# Changing a nanobody against a HypC-family chaperone

The target is a HypC/HybG/HupF family hydrogenase formation chaperone from the Patescibacteria group.

Target sequence: MCLSIPVKILEIKKNKAIVDFIGKKEEVDVQLMPNVKIGDYALISNGFIIKKISAQEAEEIFNVIKPKEGKEEK

Starting nanobody, numbered sequentially along the chain: QVQLQESGGGLVQPGGSLRLSCAASGRTFSNSALSWFRQAPGKEREFVAVADWGIGETFYADSVQGRFTVSRDDAKNTVYLQMNSLKPEDTAVYYCAIRELYSIFSYKDYWGQGTQVTVSA

In silico complex, binder last:
């Protein structure tokens, strides 16, 4: 759990956001980065959004953590 | 159970410095994050800083970036908030909190009782 986790922002609440993590909805704390908006991609650590990232960056990180893409034998 | 004790608050002039301490007792929290929050009179509690022990990073609210620094003493299970270049806007009760993770997205926060910081011209 030392790695940062990529998510997509789906809904904004007061101090929280609902995010998509590999097809599942989850809740995260936005207090560190209160200016996120719906459609943004972000990195999560310890339940906090710690960084906004581009869609391309999220895709690159997602490709690293996916279990079956290209890094394993085919 | 986790118990948190803040200390080091007080009265200081604008431009001055204070160092707050947050001592944790109870279980070891190698997978925890320690946060500082503050609440000014009549305002909602707001995020100040978080030290994430898992990734070795510290994050700060924009309003305190460059002025506040978090450090820790693992032997004492204590985290410090060094507050420099203090402004009247920094006046608040400062709370520390430990976030205990149960999973990537599931956690519980444990809060201290707070320490008053007053920055008065």
């Amino acid at each position: 759990m030392c790695l940062s986790i990529p998510v997509k922002i789906l809904e904004i609440k007061k101090n929280k956001a609902i995010v998509d993590f590999i097809g599942k909805k989850e809740e995260v704390d936005v207090q560190l980065m209160p200016n996120v908006k719906i459609g943004d991609y972000a990195l999560i650590s310890n339940g906090f959004i710690i960084k906004k990232i581009s869609a391309q960056e999220a895709e690159e990180i997602f490709n690293v953590i996916k279990p079956k893409e290209g890094k394993e034998e085919k | 159970q986790v118990q948190l004790q803040e200390s080091g608050g007080g009265l200081v002039q604008p431009g001055g410095s204070l160092r707050l301490s947050c001592a944790a007792s109870g279980r070891t929290f190698s997978n925890s994050a320690l946060s500082w929050f503050r609440q000014a009179p009549g305002k909602e509690r707001e995020f100040v800083a978080v030290a994430d022990w898992g990734i070795g990073e510290t994050f700060y609210a924009d309003s305190v970036q460059g002025r506040f620094t978090v450090s820790r003493d693992d032997a004492k299970n204590t985290v410090y908030l060094q507050m420099n270049s203090l402004k009247p806007e920094d006046t608040a009760v400062y709370y520390c909190a430990i976030r205990e993770l149960y999973s990537i997205f599931s956690y519980k926060d444990y809060w201290g009782q707070g320490t008053q910081v007053t920055v008065s011209a």

All structures and binding outcomes here are computed predictions, not laboratory measurements.

## R99W

The binder's R99, in CDR3, forms a salt bridge with target D29, rests against F48 and hydrogen-bonds to the backbone of N46. Which way does predicted affinity move with R99W?

Sharply downward, and the variant has no reliable pose. Tryptophan offers a broad ring but no positive charge, so it probably cannot replace arginine's polar contacts.

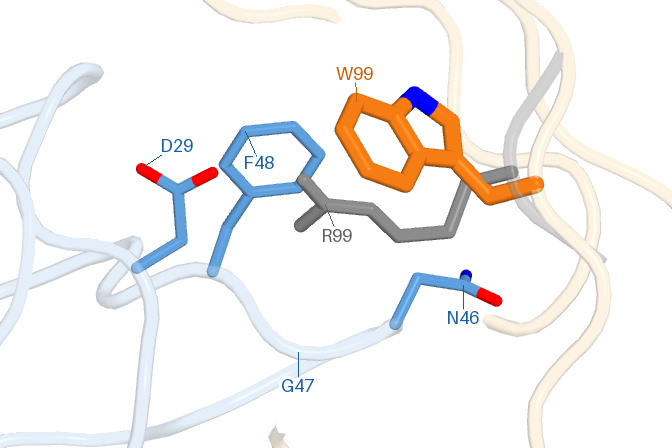
R99W, with the old side chain gray, the new one orange, and target D29, N46 and F48 blue. The close-ups each come from a single predicted structure, whose polar contacts are dashed; only those that persist from model to model count as bonds in the text.

## F105L

In CDR3, the binder's F105 lies against target V7, F21, E26 and V28. Would one expect F105L to bind less well than the baseline?

Yes, weaker binding is expected. Leucine keeps target E26 and reaches I44 but loses the other contacts, while binder I104 picks up target F21. The smaller side chain seems to cover this largely nonpolar patch less fully.

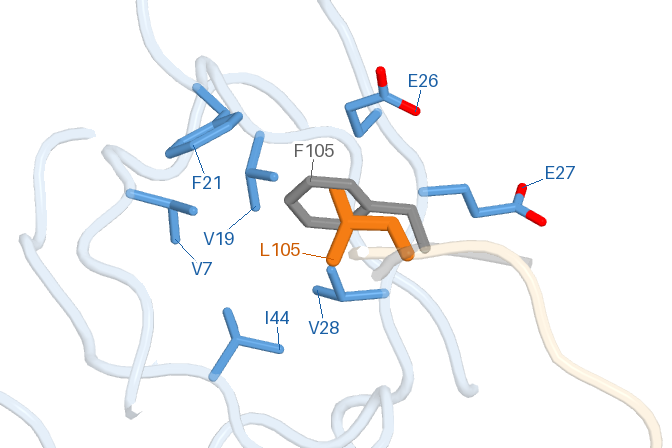
F105L beside target V7, F21, E26, V28 and I44.

## F105D and Y107L

Aspartate replaces F105 on that patch, and leucine replaces CDR3's Y107, which hydrogen-bonds to target K16 and touches G47. Does predicted binding drop?

Yes, steeply, leaving no trustworthy pose. A carboxylate likely suits neither the nonpolar patch nor target E26, though losing the tyrosine may also matter.

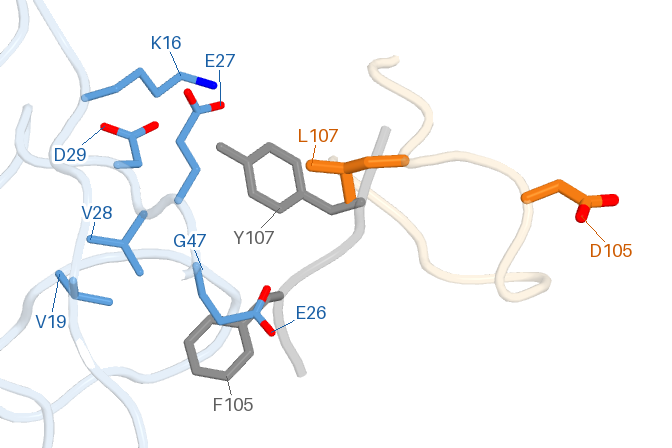
F105D and Y107L near target K16, E26, V28 and G47.

## G54I, R99I and F105H

The binder's G54, in CDR2, only grazes target C2. Here it changes along with the salt-bridging R99 and the patch-covering F105. Does the target get a stronger partner?

No, a much weaker one is predicted, with no dependable pose. The lost charge at 99 and the more polar ring at 105 are both plausible causes.

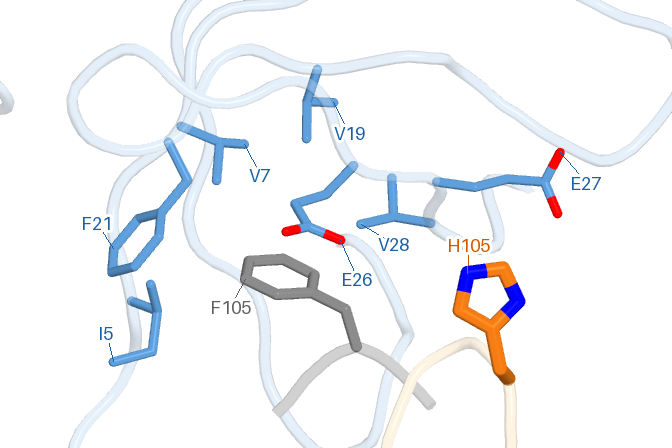
F105H among target V7, F21, E26 and V28.

## G54M

Now G54, with its faint touch on target C2, alone becomes methionine. Gain, loss or wash?

A predicted wash, so the baseline stays. Methionine reaches target N46, but the added contact apparently brings little net benefit.

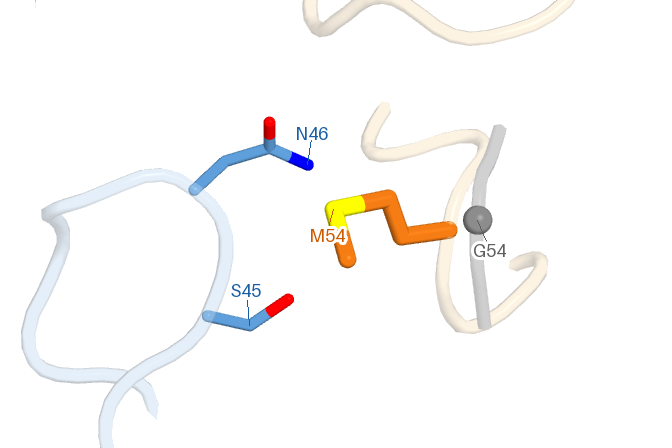
G54M beside target S45 and N46.

## F105Y and Y107D

The binder's F105 gains a hydroxyl at the nonpolar patch, while Y107, beside target K16 and G47, becomes aspartate. Is this an improvement or a regression?

A large predicted regression, without a credible pose. The hydroxyl may be costly to bury, or aspartate may be a poor substitute for tyrosine's long ring. This variant cannot separate the two.

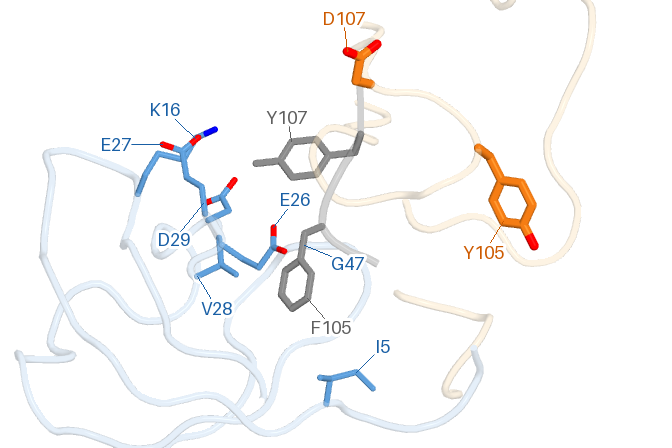
F105Y and Y107D near target K16, E26, V28 and G47.

## F105R

Arginine takes the place of binder F105, whose target neighbors include the acidic E26 as well as V7, F21 and V28. In which direction does modelled affinity move?

Far downward, and the binder cannot be placed reliably. Any attraction to E26 is presumably outweighed by putting a charge among nonpolar side chains.

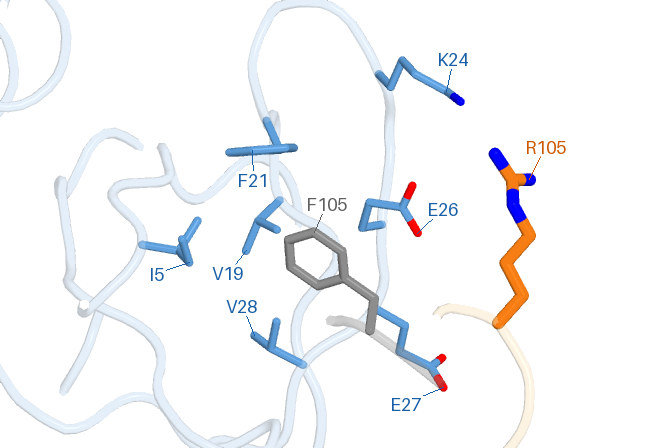
F105R near target F21, K24, E26 and V28.

## F59S

In CDR2, the binder's F59 sits against target L32 and I50. Should we anticipate weaker binding with serine there?

Yes, far weaker binding is predicted, and no clear pose emerges. Small, polar serine probably leaves those aliphatic side chains uncovered, which suggests a second important hydrophobic contact.

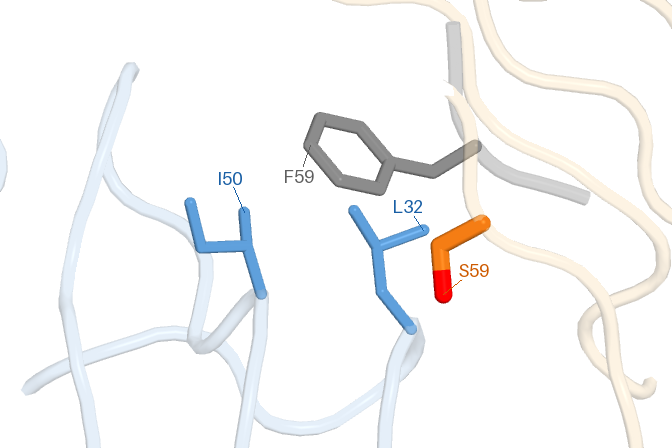
F59S beside target L32 and I50.

## G54F

Phenylalanine replaces binder G54, which scarcely reaches target C2. Judge this variant: does binding drop?

No, it holds about steady in the prediction, and the change is not kept. The ring settles against C2, yet, as with methionine, extra contact from this position seems to count for little.

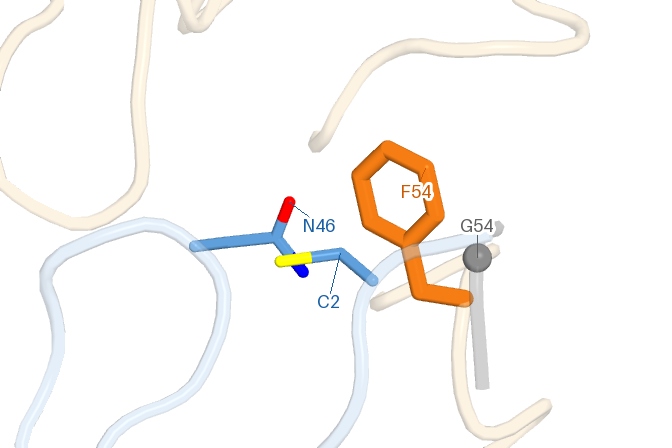
G54F beside target C2 and N46.

## S32A, R99K and F105G

CDR1's S32, which brushes target N46, becomes alanine. R99 becomes lysine opposite target D29, and F105 gives up its side chain at the nonpolar patch. Does this make a stronger partner than the baseline?

No, a far weaker one is predicted, with its pose unresolved. Keeping a positive charge at 99 does not rescue the combination, perhaps because glycine leaves the patch bare.

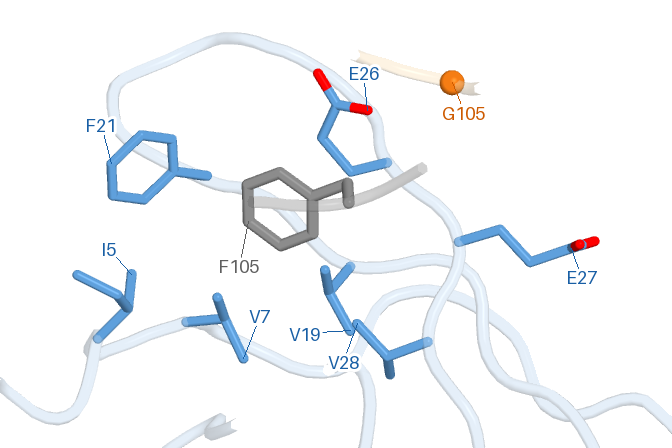
F105G facing target V7, F21, E26 and V28.

## S35T, I104T and F105V

CDR1's S35 lightly touches target F48, and CDR3's I104 skims target I5 and G47. Both become threonine, while F105 shrinks to valine on its patch. A quick check: gain, loss or wash?

A heavy predicted loss, with no convincing pose. Valine is smaller even than leucine and may underfill the patch, although the threonines could contribute.

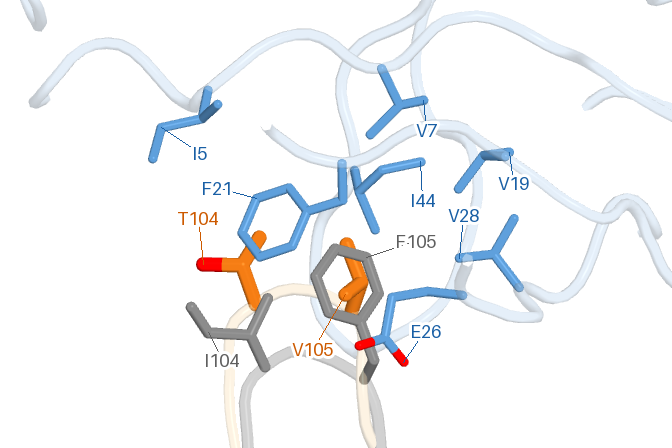
F105V and I104T near target I5, V7, F21 and V28.

## A33H, D52Y and R99Y

These binder positions surround target N46. CDR1's A33 leans on it, CDR2's D52 hydrogen-bonds to it and to target S45, and R99 holds its backbone. Are three rings here an improvement or a regression?

A severe computed regression, and the pose is uncertain. Crowding around N46 and loss of the salt bridge to target D29 are both reasonable explanations.

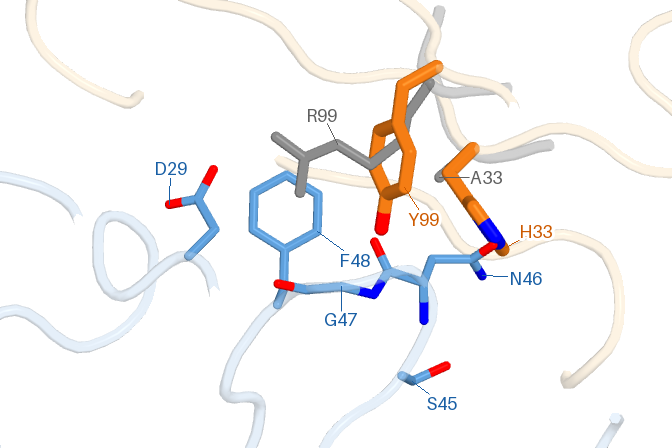
R99Y and A33H around target D29, S45, N46 and F48.

## G54Y and R99S

Tyrosine replaces G54 at the fringe of target C2, and serine replaces R99 opposite target D29, N46 and F48. Where does predicted affinity go?

A long way down, with no reliable pose. Position 54 tolerates other large side chains, so suspicion falls mainly on the short, uncharged serine.

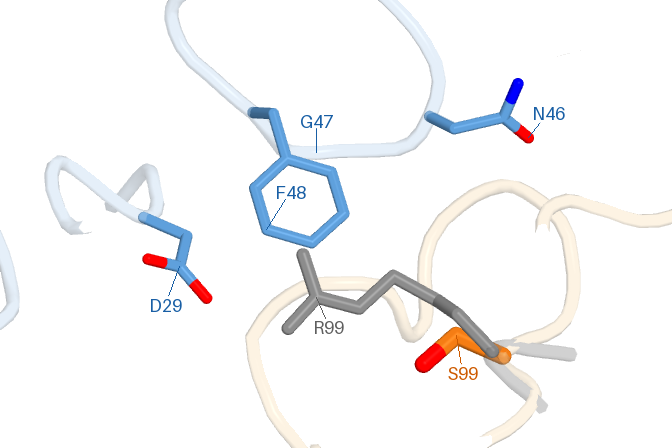
R99S facing target D29, N46 and F48.

## L101M

The binder's L101, in CDR3, rests on target N46. Would one expect methionine to bind less well than the baseline?

No, better binding is expected, and L101M joins the baseline. Methionine touches the same N46, so the contacts do not explain the gain. Its flexible, unbranched chain may simply fit more comfortably.

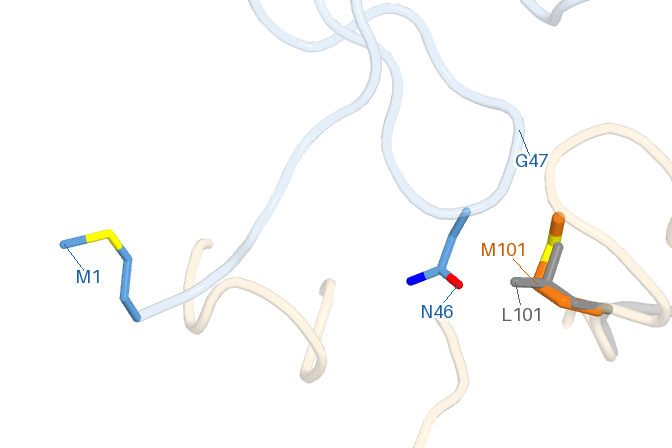
L101M beside target M1, N46 and G47.

## I55G and F105H

CDR2's I55, which contacts target C2 and S45, becomes glycine, while histidine replaces F105 on the nonpolar patch. Does modelled binding fall below the new baseline?

Yes, far below, and no pose can be trusted. Both changes remove hydrophobic surface, which probably accounts for the loss, though their shares are unknown.

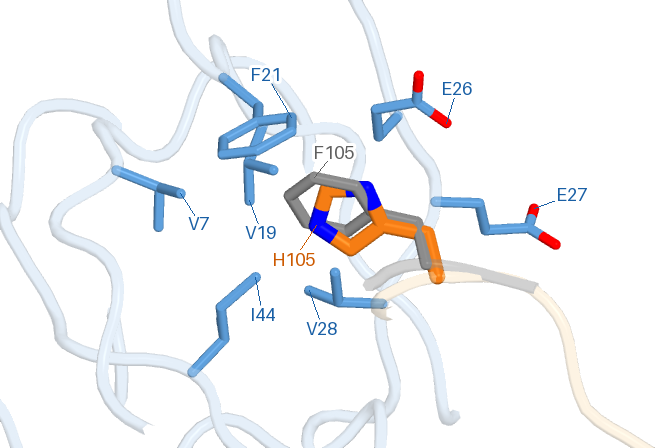
F105H beside target V7, F21, V28 and I44.

## G54D and I55F

Aspartate replaces binder G54, now in faint contact with target C2 and N46. Phenylalanine replaces binder I55, which lies against target C2 and S45. Does this give the target a stronger partner?

Yes, a stronger one is predicted, and both changes are carried forward. F55 lies against target M1 and C2, while D54 makes no lasting contact. Elsewhere, binder V50 loosens from target L32 and F48, and binder D52 loses its hydrogen bond to target S45. The ring's packing may outweigh those losses, but neither change is tested alone.

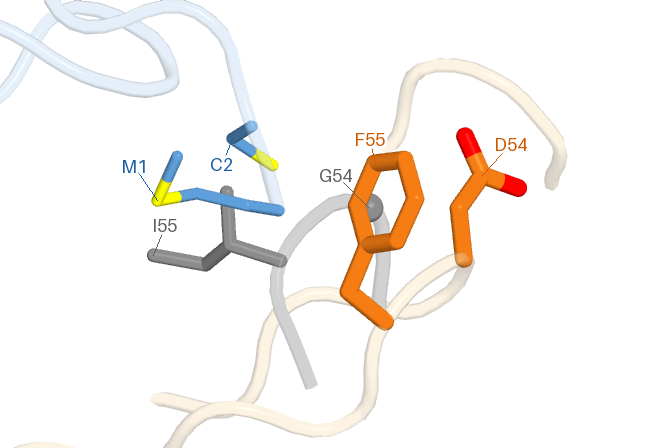
I55F and G54D beside target M1 and C2.

## V50E, R99Q and Y107F

CDR2's V50, now just grazing target L32 and F48, becomes glutamate. R99, paired with target D29, becomes glutamine, and Y107, now resting only on target G47, loses its hydroxyl. Gain, loss or wash?

A large predicted loss, without a dependable pose. Glutamine can hydrogen-bond but cannot form the salt bridge, and glutamate brings charge near nonpolar residues. Either could be responsible.

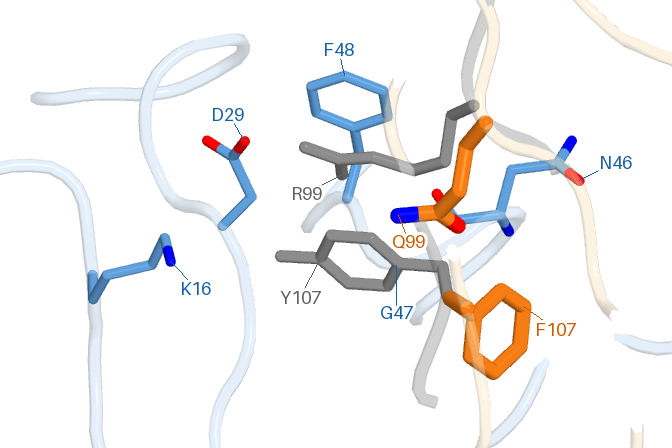
R99Q and Y107F near target K16, D29, N46 and G47.

## F29V, D52M and I104F

The binder's F29, in CDR1, has no stable target contact. Its D52 hydrogen-bonds to target N46, and its I104 touches target I5. Is changing all three an improvement or a regression?

A predicted improvement, and all three enter the baseline. M52 lies along target S45 and N46, F104 spans target L3 and I5, and binder F105 now also reaches I5. V29 still makes no steady contact. Broader packing plausibly repays the lost hydrogen bond, though no single change can take the credit.

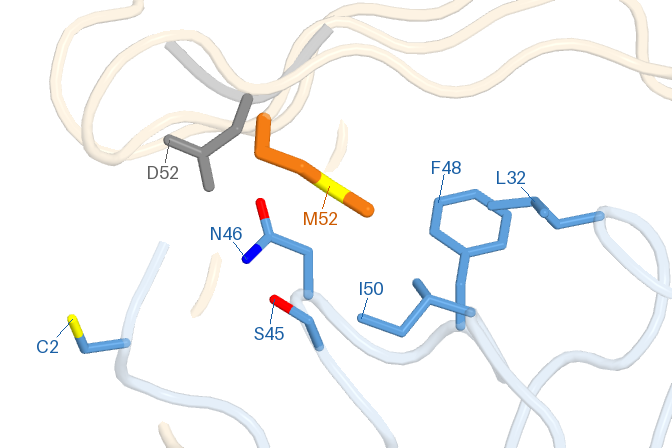
D52M near target S45, N46 and F48.

## F105K and Y107F

Lysine replaces binder F105, which now covers target I5, V7, F21, E26 and V28, while Y107 becomes phenylalanine beside target G47. Which way does predicted affinity move?

Steeply downward, with no well-defined pose. As with arginine, a charge on the nonpolar patch is the likely problem, though Y107F is never tested alone.

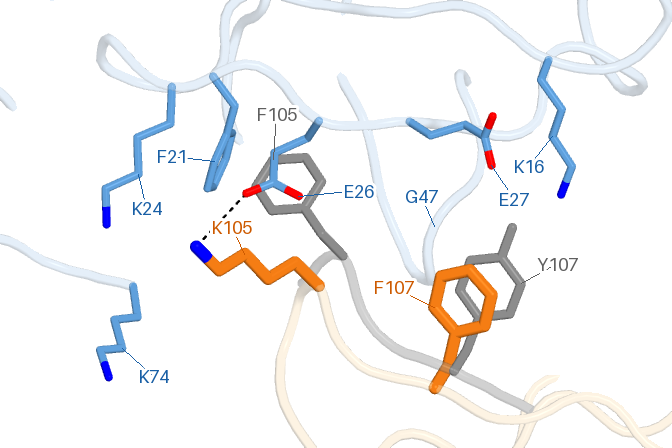
F105K and Y107F near target K16, F21, E26 and G47.

## The resulting design and what the target wants

The best design carries F29V, D52M, G54D, I55F, L101M and I104F. It is predicted to bind far better than the starting nanobody, with moderate confidence in its modelled interface.

Final sequence: QVQLQESGGGLVQPGGSLRLSCAASGRTVSNSALSWFRQAPGKEREFVAVAMWDFGETFYADSVQGRFTVSRDDAKNTVYLQMNSLKPEDTAVYYCAIREMYSFFSYKDYWGQGTQVTVSA

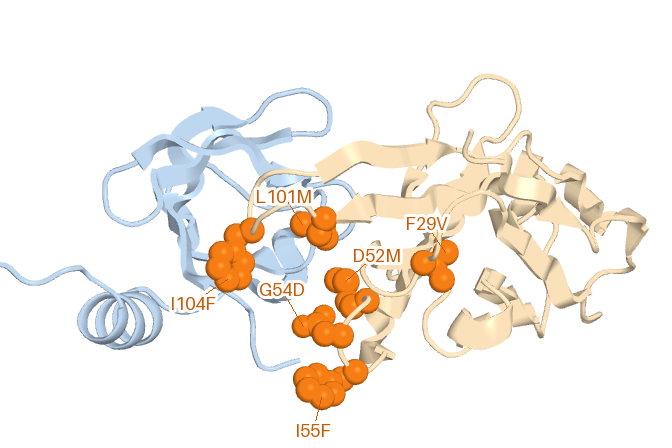
The final complex, with the target pale blue, the binder pale orange and side chains that differ from the start as orange spheres.

The predictions favor keeping three binder anchors. These are phenylalanine at 105 on the patch around target V7, F21 and V28, phenylalanine at 59 over target L32 and I50, and arginine at 99 against target D29 and the backbone of N46. Framework contacts, all untested, accompany them: binder F37 and F47 meet target Q31, and binder E44 pairs with target K14.

Around these anchors, the predictions favor nonpolar side chains. Methionine at 101 helps on its own, while methionine at 52 and phenylalanines at 55 and 104 are supported only in combinations, with both rings reaching the target's N-terminal stretch. Bulk alone at 54 brings no clear gain.

The predictions argue against shrinking or charging position 105, putting a small polar residue at 59, or giving up the arginine at 99.